# An antibody Fv against a stress-response A/B barrel protein

A tryptophan, the only one in the site, lies among the helices that form this binding surface on a bacterial stress-response A/B barrel domain-containing protein. Around it are prolines, alanines and a mix of acidic and basic side chains.

Target sequence: MIMKRRAYLKTLLAAGAAVPVAAQKAAPKNPIVLYVDMQVAPAKEADLLRMFHNDFLPTAKKHEGFIDLKIVKLRTALQGAAPAGMNYRFQLTFASEELRQKWIASPDHARVWPPMEATMLDTKKYTVLLCDAV

Starting Fv: VH: QVQLQESGPGLVKPSQTLSLTCSFSGFSLSTSNYGYGWIRQPSGKGLEWLAYIISDRVASYNPSLKSRLTISKDTSKNQVSLKITSVTAADTAVYFCARFRSGSIDYWGQGTLVTVSS VL: DIQMTQSTSSLSASVGDRVTITCRASQRIDKLVAWYQQKPGKAVKLLIYYAYPSDSGVPSRFSGSGSGTDYTLTISSLQQEDFATYFCQQYSEESVTFGQGTKLEIK

This is the structural model for those sequences.
């Protein structure tokens, strides 16, 4: 990954020096994307979205390695079939699989994930795909 | 069907290392998003959590026992192992292996008795 | 560590009774409680997780309730196969702890 030099190094050493000062975060090596294909009970969709935005997302953001998390609602399958019964997709990006494993092992995850899982029609059968970001 | 089977020595002498293995069937450790671990129950007493592991780099231990415990996972053998060093009579218990799902335990083994005695 | 206390070690009841087993945490645990059934010669079985919902495949007569520090397992109409030892468990922190167990015996 190529990172831009920060201009604040020039400010720090203004008198003719062009020394980069930015303490830049190292690019992740093997970032991952996790997809959870959710079959959310229609009566529980509002609860899912409230718990996601108000608790799960803010909690996950605090954990080392967190990069991004989105939940999307399936509008339509434009080509091919969507997974059976899927109406939401949860997309989580972490800096590495090891850091994601520390997240799922944490008490925070044990607090915030089960209530979201309980909105699904089958809490034991949903698809979780671990993908490498390439 | 998911099944967990403990294997242990039955009898261990004081000061030695206790080694336990849990074999999993009906489920592969290589493709799972679960934790795996150990709980023990001394005769007539409550349950005590010992450790769980997600991967070689992600494991958690009971703080009161951490210095004596090592948990490991062998995905090629579909096994999880626990070592307890410097055992005493206080380590006599039934040892259960378990599969952890977000902190709760959705499958338990039937347990194996380990007695620490000279 | 969070201590889990089941104040009743043994409880006698008859088939058809409504039974309530209690569990108290030493601090708030935000519904992060599981309940287990242990019978001699059988694997321990998960009944309830996240305090309220029964696990899939558990008879509907089992239910969980509670908040804060106080949690209960209820069996609405006791069946012969329900005589067992019941444990609560917290998973609100990295260190997992269990209650001492409540043995449910035939009256």
């Amino acid at each position: 990954m190529i990172m831009k030099r920060r201009a604040y190094l020039k400010t720090l050493l203004a008198a003719g020096a062009a020394v980069p000062v930015a303490a830049q975060k190292a690019a992740p090596k093997n970032p991952i994307v996790l997809y959870v294909d959710m079959q959310v009970a229609p009566a529980k969709e509002a609860d899912l979205l409230r718990m996601f935005h108000n608790d799960f997302l803010p909690t996950a953001k605090k954990h080392e390695g967190f990069i991004d998390l989105k939940i999307v609602k399936l509008r339509t399958a434009l080509q091919g079939a969507a997974p059976a019964g899927m109406n939401y997709r949860f997309q989580l990006t972490f800096a590495s699989e090891e850091l994601r494993q520390k997240w799922i092992a944490s008490p925070d995850h044990a607090r915030v994930w089960p209530p979201m899982e309980a909105t699904m029609l089958d809490t034991k059968k949903y698809t979780v795909l671990l993908c490498d970001a390439v | 069907q998911v099944q967990l089977q403990e294997s242990g020595p039955g009898l261990v002498k004081p000061s030695q290392t206790l080694s336990l293995t849990c074999s999993f069937s009906g489920f592969s450790l290589s493709t799972s998003n679960y934790g795996y671990g150990w709980i023990r129950q001394p005769s007539g007493k409550g349950l005590e959590w010992l450790a769980y592991i997600i991967s070689d780099r992600v494991a958690s231990y009971n703080p009161s026992l951490k210095s004596r415990l090592t948990i490991s996972k062998d995905t090629s053998k579909n096994q999880v192992s626990l070592k307890i060093t410097s055992v005493t009579a206080a380590d006599t218990a039934v040892y259960f292996c378990a599969r952890f799902r977000s902190g709760s335990i959705d499958y338990w083994g039937q347990g194996t008795l380990v007695t620490v005695s000279s | 560590d969070i201590q889990m206390t089941q104040s009743t070690s043994s409880l006698s009841a008859s088939v058809g009774d409504r039974v309530t087993i209690t569990c108290r945490a030493s601090q708030r645990i935000d519904k992060l409680v599981a309940w287990y059934q242990q019978k001699p010669g059988k694997a321990v079985k998960l009944l309830i997780y996240y305090a309220y919902p029964s696990d899939s495949g558990v008879p509907s007569r089992f239910s969980g309730s509670g908040s804060g520090t106080d949690y209960t397992l209820t069996i609405s109409s006791l069946q012969q196969e329900d005589f067992a030892t019941y444990f609560c468990q917290q998973y609100s922190e990295e260190s997992v702890t269990f209650g001492q167990g409540t043995k449910l015996e035939i009256k």

All structures and binding outcomes here come from computation, and none has been measured. Binder residues carry VH or VL, and residues without a prefix belong to the target. Numbering runs sequentially along each chain and follows no antibody scheme. Each mutant is compared with the template, meaning the best design so far.

In the starting model, CDR-H1 and CDR-H2 meet the target helix between E98 and A105. VL covers A110, R111, P114 and P115, and both chains reach toward E117 and the loop holding T123 and K124.

## 1. VH N33→Y

The model suggests that VH N33→Y leaves affinity for the target lower than before. This CDR-H1 asparagine hydrogen bonds to R100. Tyrosine instead bonds to Y126 and rests against V128, while the backbone of VH S32 picks up R100. The new contacts apparently do not make up for losing a compact polar group beside the arginine, and VH N33 stays.

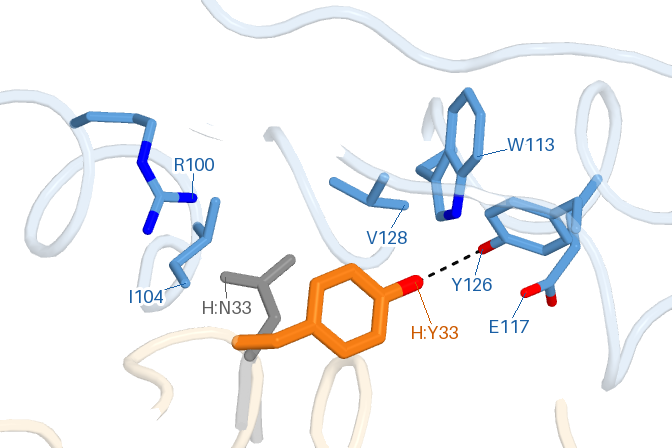
VH N33→Y near R100, Y126 and V128, with the old side chain gray, the new one orange and target residues blue. Only one of the repeated predictions is pictured each time, with dashes for its possible hydrogen bonds; the description keeps to bonds found in a majority of the models.

## 2. VH S102→N and VL D55→E

Predicted affinity for the target after VH S102→N and VL D55→E: improved. In CDR-H3, serine only grazes H109, A110, W113 and P114, whereas asparagine hydrogen bonds to H109 and fits against it and A110. The longer acid in CDR-L2 keeps the salt bridge to K124, and VL D30 and VL Y50 gain contact with R111.

The amide's extra reach is a plausible cause, but neither swap is tested alone. Both enter the template.

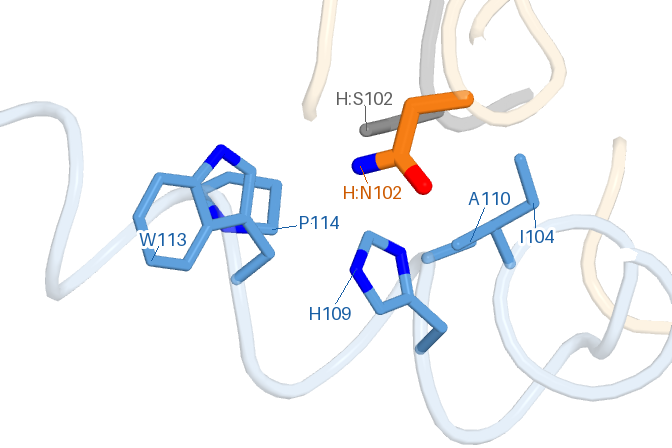
VH S102→N beside H109, A110, W113 and P114.

## 3. VH R101→D and VL L32→A

Should VH R101→D and VL L32→A be adopted, the target is expected to be held far more weakly. The template's CDR-H3 arginine forms a salt bridge with E117 and hydrogen bonds to Y126 and the T123 backbone, despite the nearby positive charge of K124. The CDR-L1 leucine lies against A110 and R111.

The mutant cannot be placed reliably. An acid facing E117, lost hydrophobic cover, or both could be responsible. Neither swap is kept.

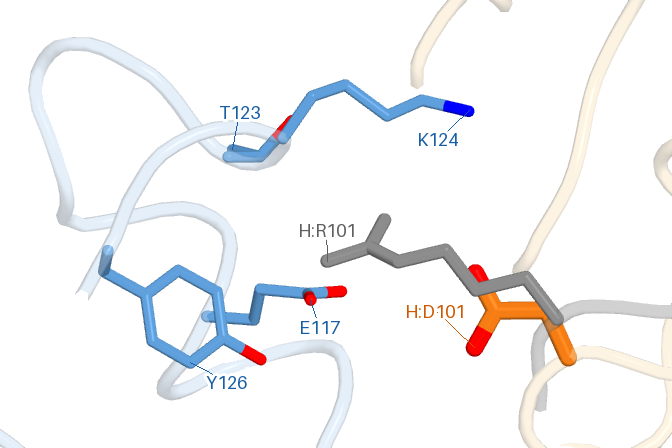
VH R101→D with E117, T123, K124 and Y126.

## 4. VH N102→D

It would seem from the model that VH N102→D leaves affinity for the target much lower. Asparagine bonds to H109 and nestles against it and A110, while the aspartate mutant has no dependable pose. Aspartate is similar in shape but charged, and its side chain cannot donate a hydrogen bond. Shielding that charge from water may be costly here. The template is unchanged.

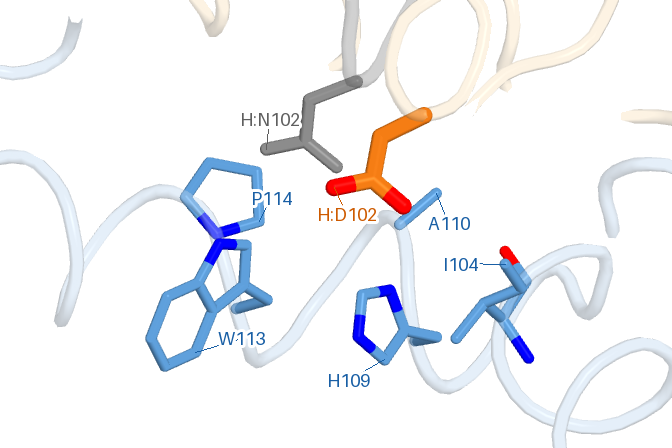
VH N102→D among I104, H109, A110 and W113.

## 5. VH R57→D

Modeling suggests that, upon VH R57→D, the binder loses much of its affinity for the target. This CDR-H2 arginine lies along E98 and forms a salt bridge with it. With aspartate, no convincing arrangement of the complex emerges. Repulsion between the new acid and E98 is a likely reason, and the arginine stays.

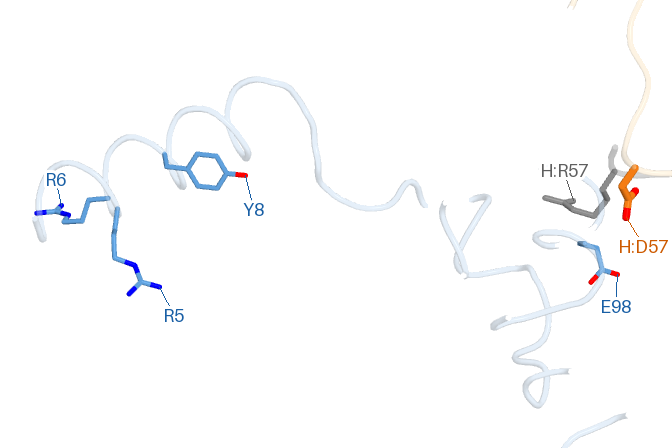
VH R57→D with E98, R5, R6 and Y8.

## 6. VL V96→T

The model suggests that VL V96→T leaves affinity for the target higher than before. Neither residue makes lasting contact with the target from this CDR-L3 position, so the contacts do not explain the gain. Threonine trades a methyl for a hydroxyl and might act through the Fv's own structure. The swap joins the template.

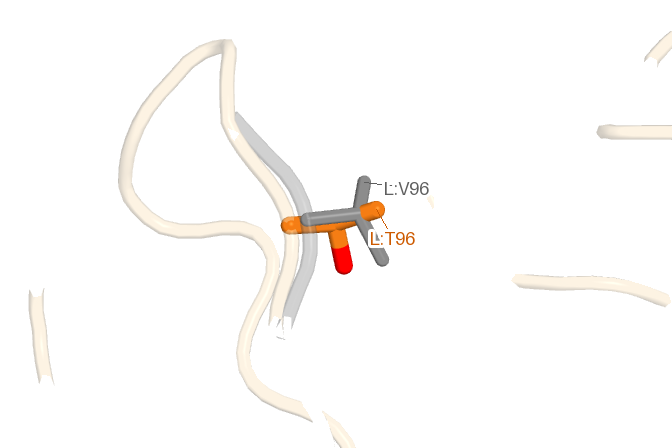
VL V96→T, with the old binder laid onto the new pose and no target residue close enough to draw.

## 7. VH N102→D

Computed affinity for the target after VH N102→D, now on the template carrying VL T96: sharply reduced. Asparagine still engages H109 and A110 in the template, and the mutant again lacks a trustworthy pose. The CDR-L3 change does not seem to make this charge easier to accommodate. The swap is dropped.

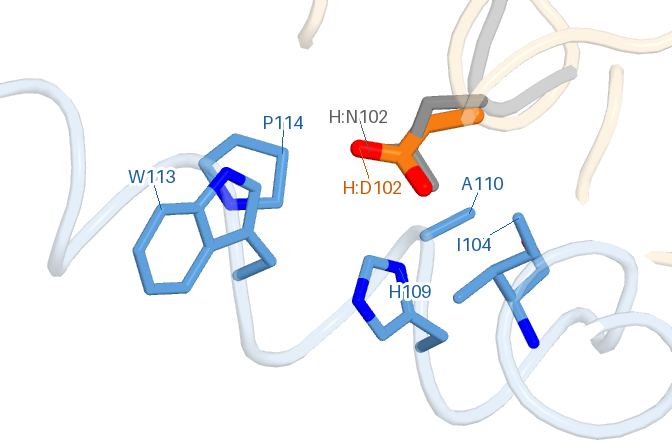
VH N102→D near H109, A110, W113 and P114.

## 8. VH D56→Q and VL E93→Y

Should VH D56→Q and VL E93→Y be adopted, the target is predicted to be held far more weakly. The CDR-H2 position has no persistent target contact before or after, and the CDR-L3 position only brushes P107 either way. These contacts leave the large loss unexplained. Both swaps remove an acid, so longer-range electrostatics or loop shape may matter. The template keeps both acids.

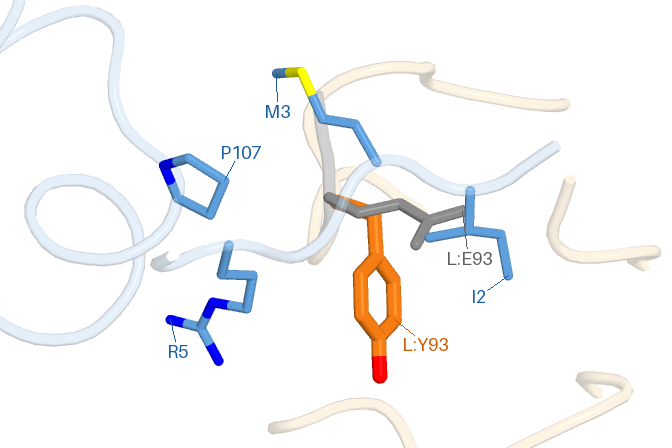
VL E93→Y with P107, I2, M3 and R5.

## 9. VH I53→N

It would seem that VH I53→N leaves modeled affinity for the target much lower. This CDR-H2 isoleucine has no stable contact with the target, yet the mutant cannot be positioned with confidence. The hydrophobic side chain may brace the loop from within, a job that a polar amide would do poorly. Isoleucine is retained.

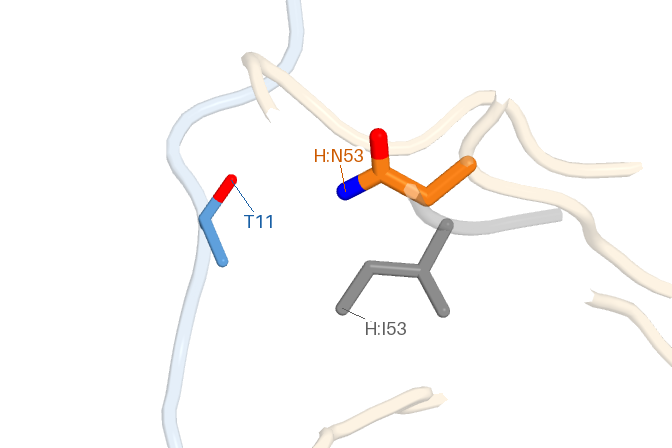
VH I53→N near T11, with the mutant laid onto the earlier design's pose.

## 10. VL Y49→D

Modeling suggests that, upon VL Y49→D, the binder suffers a large loss of affinity. In the current template, this framework tyrosine only skims E117 and K124, and aspartate makes no lasting contact at all. The pose shifts, bringing VL A51 and VL Y52 onto P114 and letting VL Y52 bond to E117.

Meanwhile, VH S32 loses its hydrogen bond to E97, VH N33 its bond to R100, and VH R101 its salt bridge to E117. The ring may help seat the whole Fv, or an acid may be unwelcome near E117. Tyrosine stays.

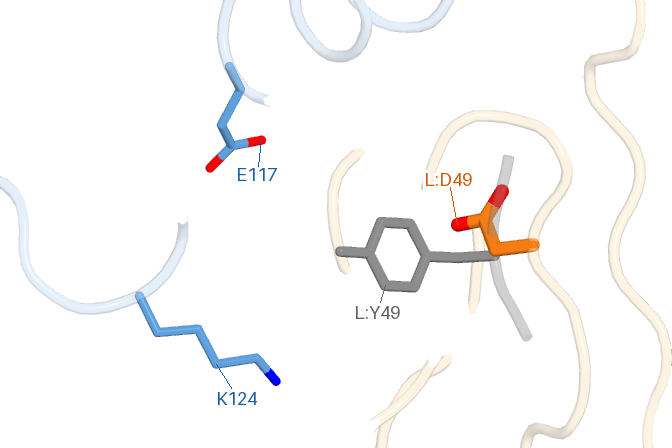
VL Y49→D beside E117 and K124.

## 11. VH G35→Q

The model suggests that VH G35→Q raises affinity for the target. Glycine makes no regular contact from this CDR-H1 position, whereas glutamine reaches A105. CDR-H2 adjusts: VH I54 moves from Q101 to K102 and A105, VH Y52 leaves A105, and VH S55 trades its hydrogen bond to Q101 for packing there.

Filling space beside the small alanine, together with this repacking, probably improves the fit to the helix. The swap is carried forward.

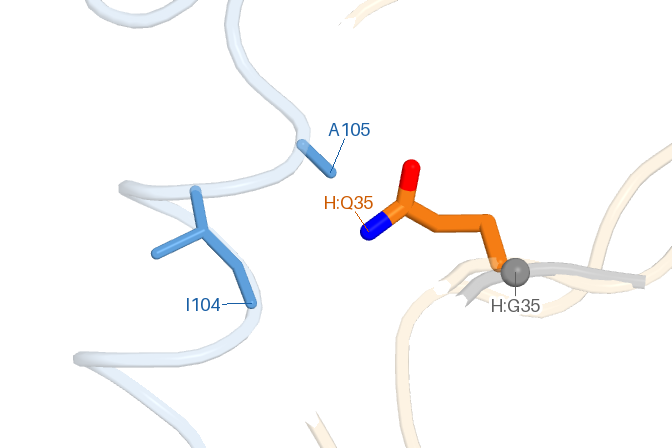
VH G35→Q next to I104 and A105.

## 12. VH Q35→V

Predicted affinity for the target after VH Q35→V: reduced. Valine still touches A105, so that contact alone seems insufficient to explain glutamine's advantage. VH I54 regains Q101, VH S55 moves from Q101 to E98, and VL Y50 loses its packing against R111. A short, branched side chain may seat the loops less well than a long, flexible amide. Glutamine remains.

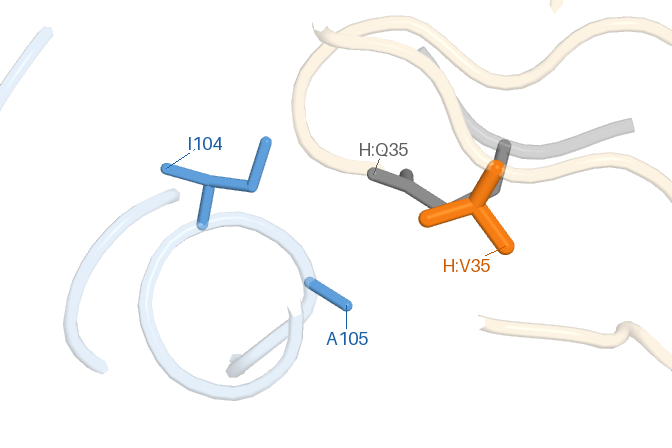
VH Q35→V next to I104 and A105.

## 13. VH S32→K

Should VH S32→K be adopted, the model expects the target to be held far more weakly. This CDR-H1 serine hydrogen bonds to E97, bonds to R100 through its backbone and sits against Q101. Lysine keeps only a glancing contact with them. Elsewhere, VH S55 stops packing against Q101, as does VH N102 against H109, and VL Y49 loses its bond to K124.

Although lysine could in principle pair with E97, it is probably too long for this spot and brings positive charge near R100. Serine stays.

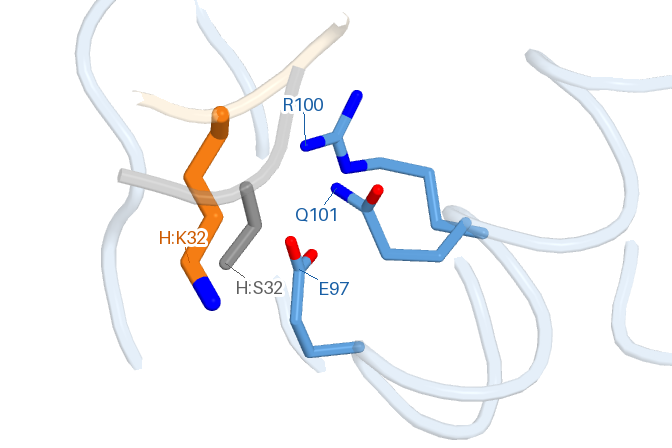
VH S32→K with E97, R100 and Q101.

## 14. VH N102→D and VL E94→D

It would seem that VH N102→D with VL E94→D leaves computed affinity for the target lower. This time a pose is available. VH D102 keeps a hydrogen bond to H109 and contact with A110, but no longer packs against the histidine. Either CDR-L3 acid merely grazes P107, and VH R101 gains a salt bridge to E117.

The loss fits a cost for charge at VH position 102 even when the hydrogen bond survives, although the VL swap's share is unknown. Neither is kept.

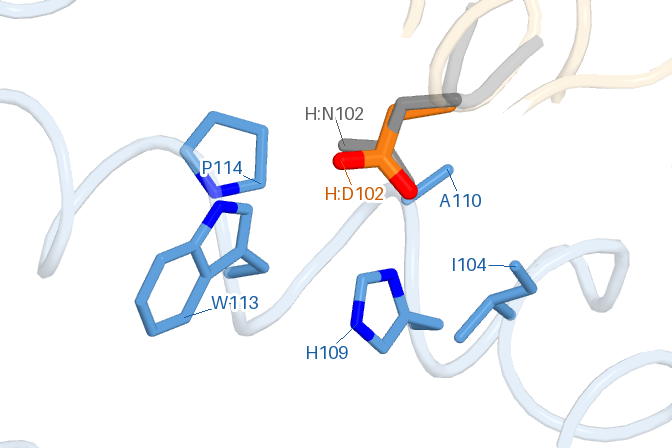
VH N102→D with I104, H109, A110 and W113.

## 15. VH N102→H and VL Y91→H

Modeling suggests that, upon VH N102→H and VL Y91→H, the binder roughly retains its affinity for the target. VH H102 leaves H109 and A110 to lie against W113 and P114, surfaces that suit a ring. In CDR-L3, tyrosine's packing against A110 fades to a light touch on P107 and A110.

VH R101 gains the E117 salt bridge, while VL Y49 loses its bond to K124. Gains and losses may cancel, and the template stays as it is.

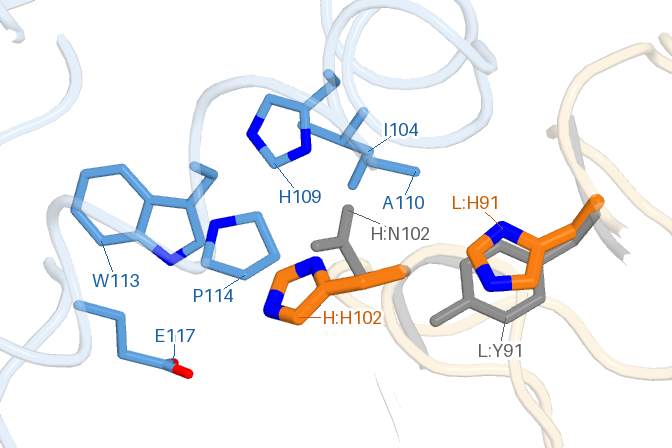
VH N102→H and VL Y91→H around H109, A110, W113, P114 and E117.

## 16. VH R57→V

The model suggests that VH R57→V leaves affinity for the target about where it was. Valine gives up the salt bridge but still touches E98. In a shifted pose it also meets A26, and VH A59 reaches V21. The salt bridge thus looks replaceable by packing, which points to negative charge as aspartate's problem in mutant 5. The template keeps arginine.

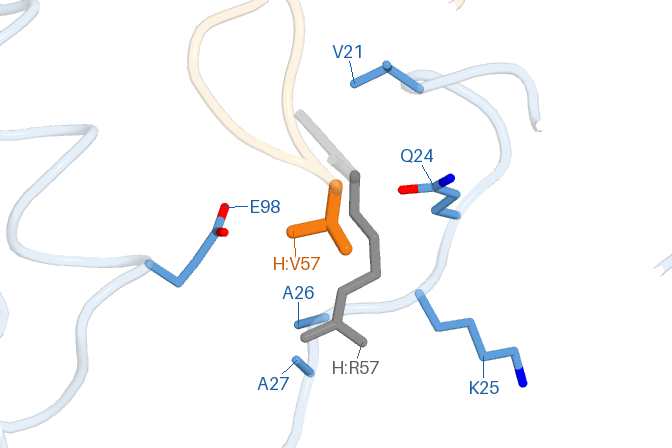
VH R57→V near V21, A26 and E98, with the old binder laid onto the new pose.

## The resulting design

The best design carries VH G35→Q, VH S102→N, VL D55→E and VL V96→T. Its predicted binding is far better than that of the starting Fv, and its interface is modeled with confidence.

Final Fv: VH: QVQLQESGPGLVKPSQTLSLTCSFSGFSLSTSNYQYGWIRQPSGKGLEWLAYIISDRVASYNPSLKSRLTISKDTSKNQVSLKITSVTAADTAVYFCARFRNGSIDYWGQGTLVTVSS VL: DIQMTQSTSSLSASVGDRVTITCRASQRIDKLVAWYQQKPGKAVKLLIYYAYPSESGVPSRFSGSGSGTDYTLTISSLQQEDFATYFCQQYSEESTTFGQGTKLEIK

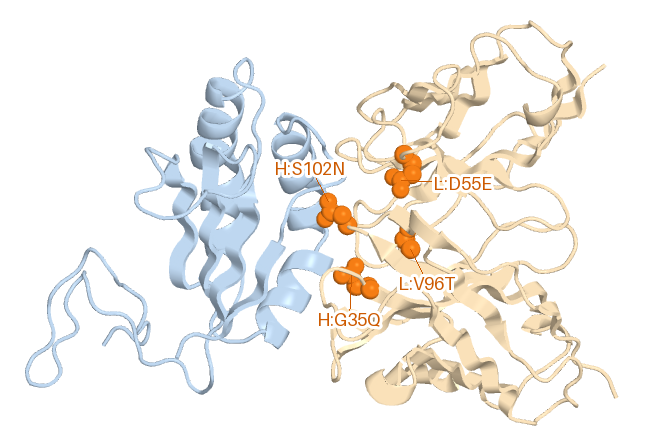
The whole final complex, with the target pale blue, the binder pale orange and side chains that differ from the start as orange spheres.

## What this target wants

Along the helix from E97 to A105, the predictions favor compact polar residues at VH S32 and VH N33 for hydrogen bonding to E97 and R100, and the longer VH Q35 against A105. VH I54 and VH S55 supply neighboring packing. Opposite E98, either arginine or valine serves at VH position 57.

At H109 and A110, they favor the neutral amide of VH N102, with histidine comparable when paired with VL H91. The hydrophobic and aromatic side chains of VL L32, VL Y50 and VL Y91 cover the patch from A110 to P115. VL D30 meets R111, and VL Y49 meets K124.

The predictions argue against aspartate at VH positions 57 and 102 or VL position 49, and against bulky replacements for VH S32 and VH N33. They also favor keeping VH R101 with VL L32, and VH D56 with VL E93, though these are tested only as pairs. Away from direct contact, they prefer hydrophobic VH I53 and polar VL T96, so residues behind the interface deserve attention too.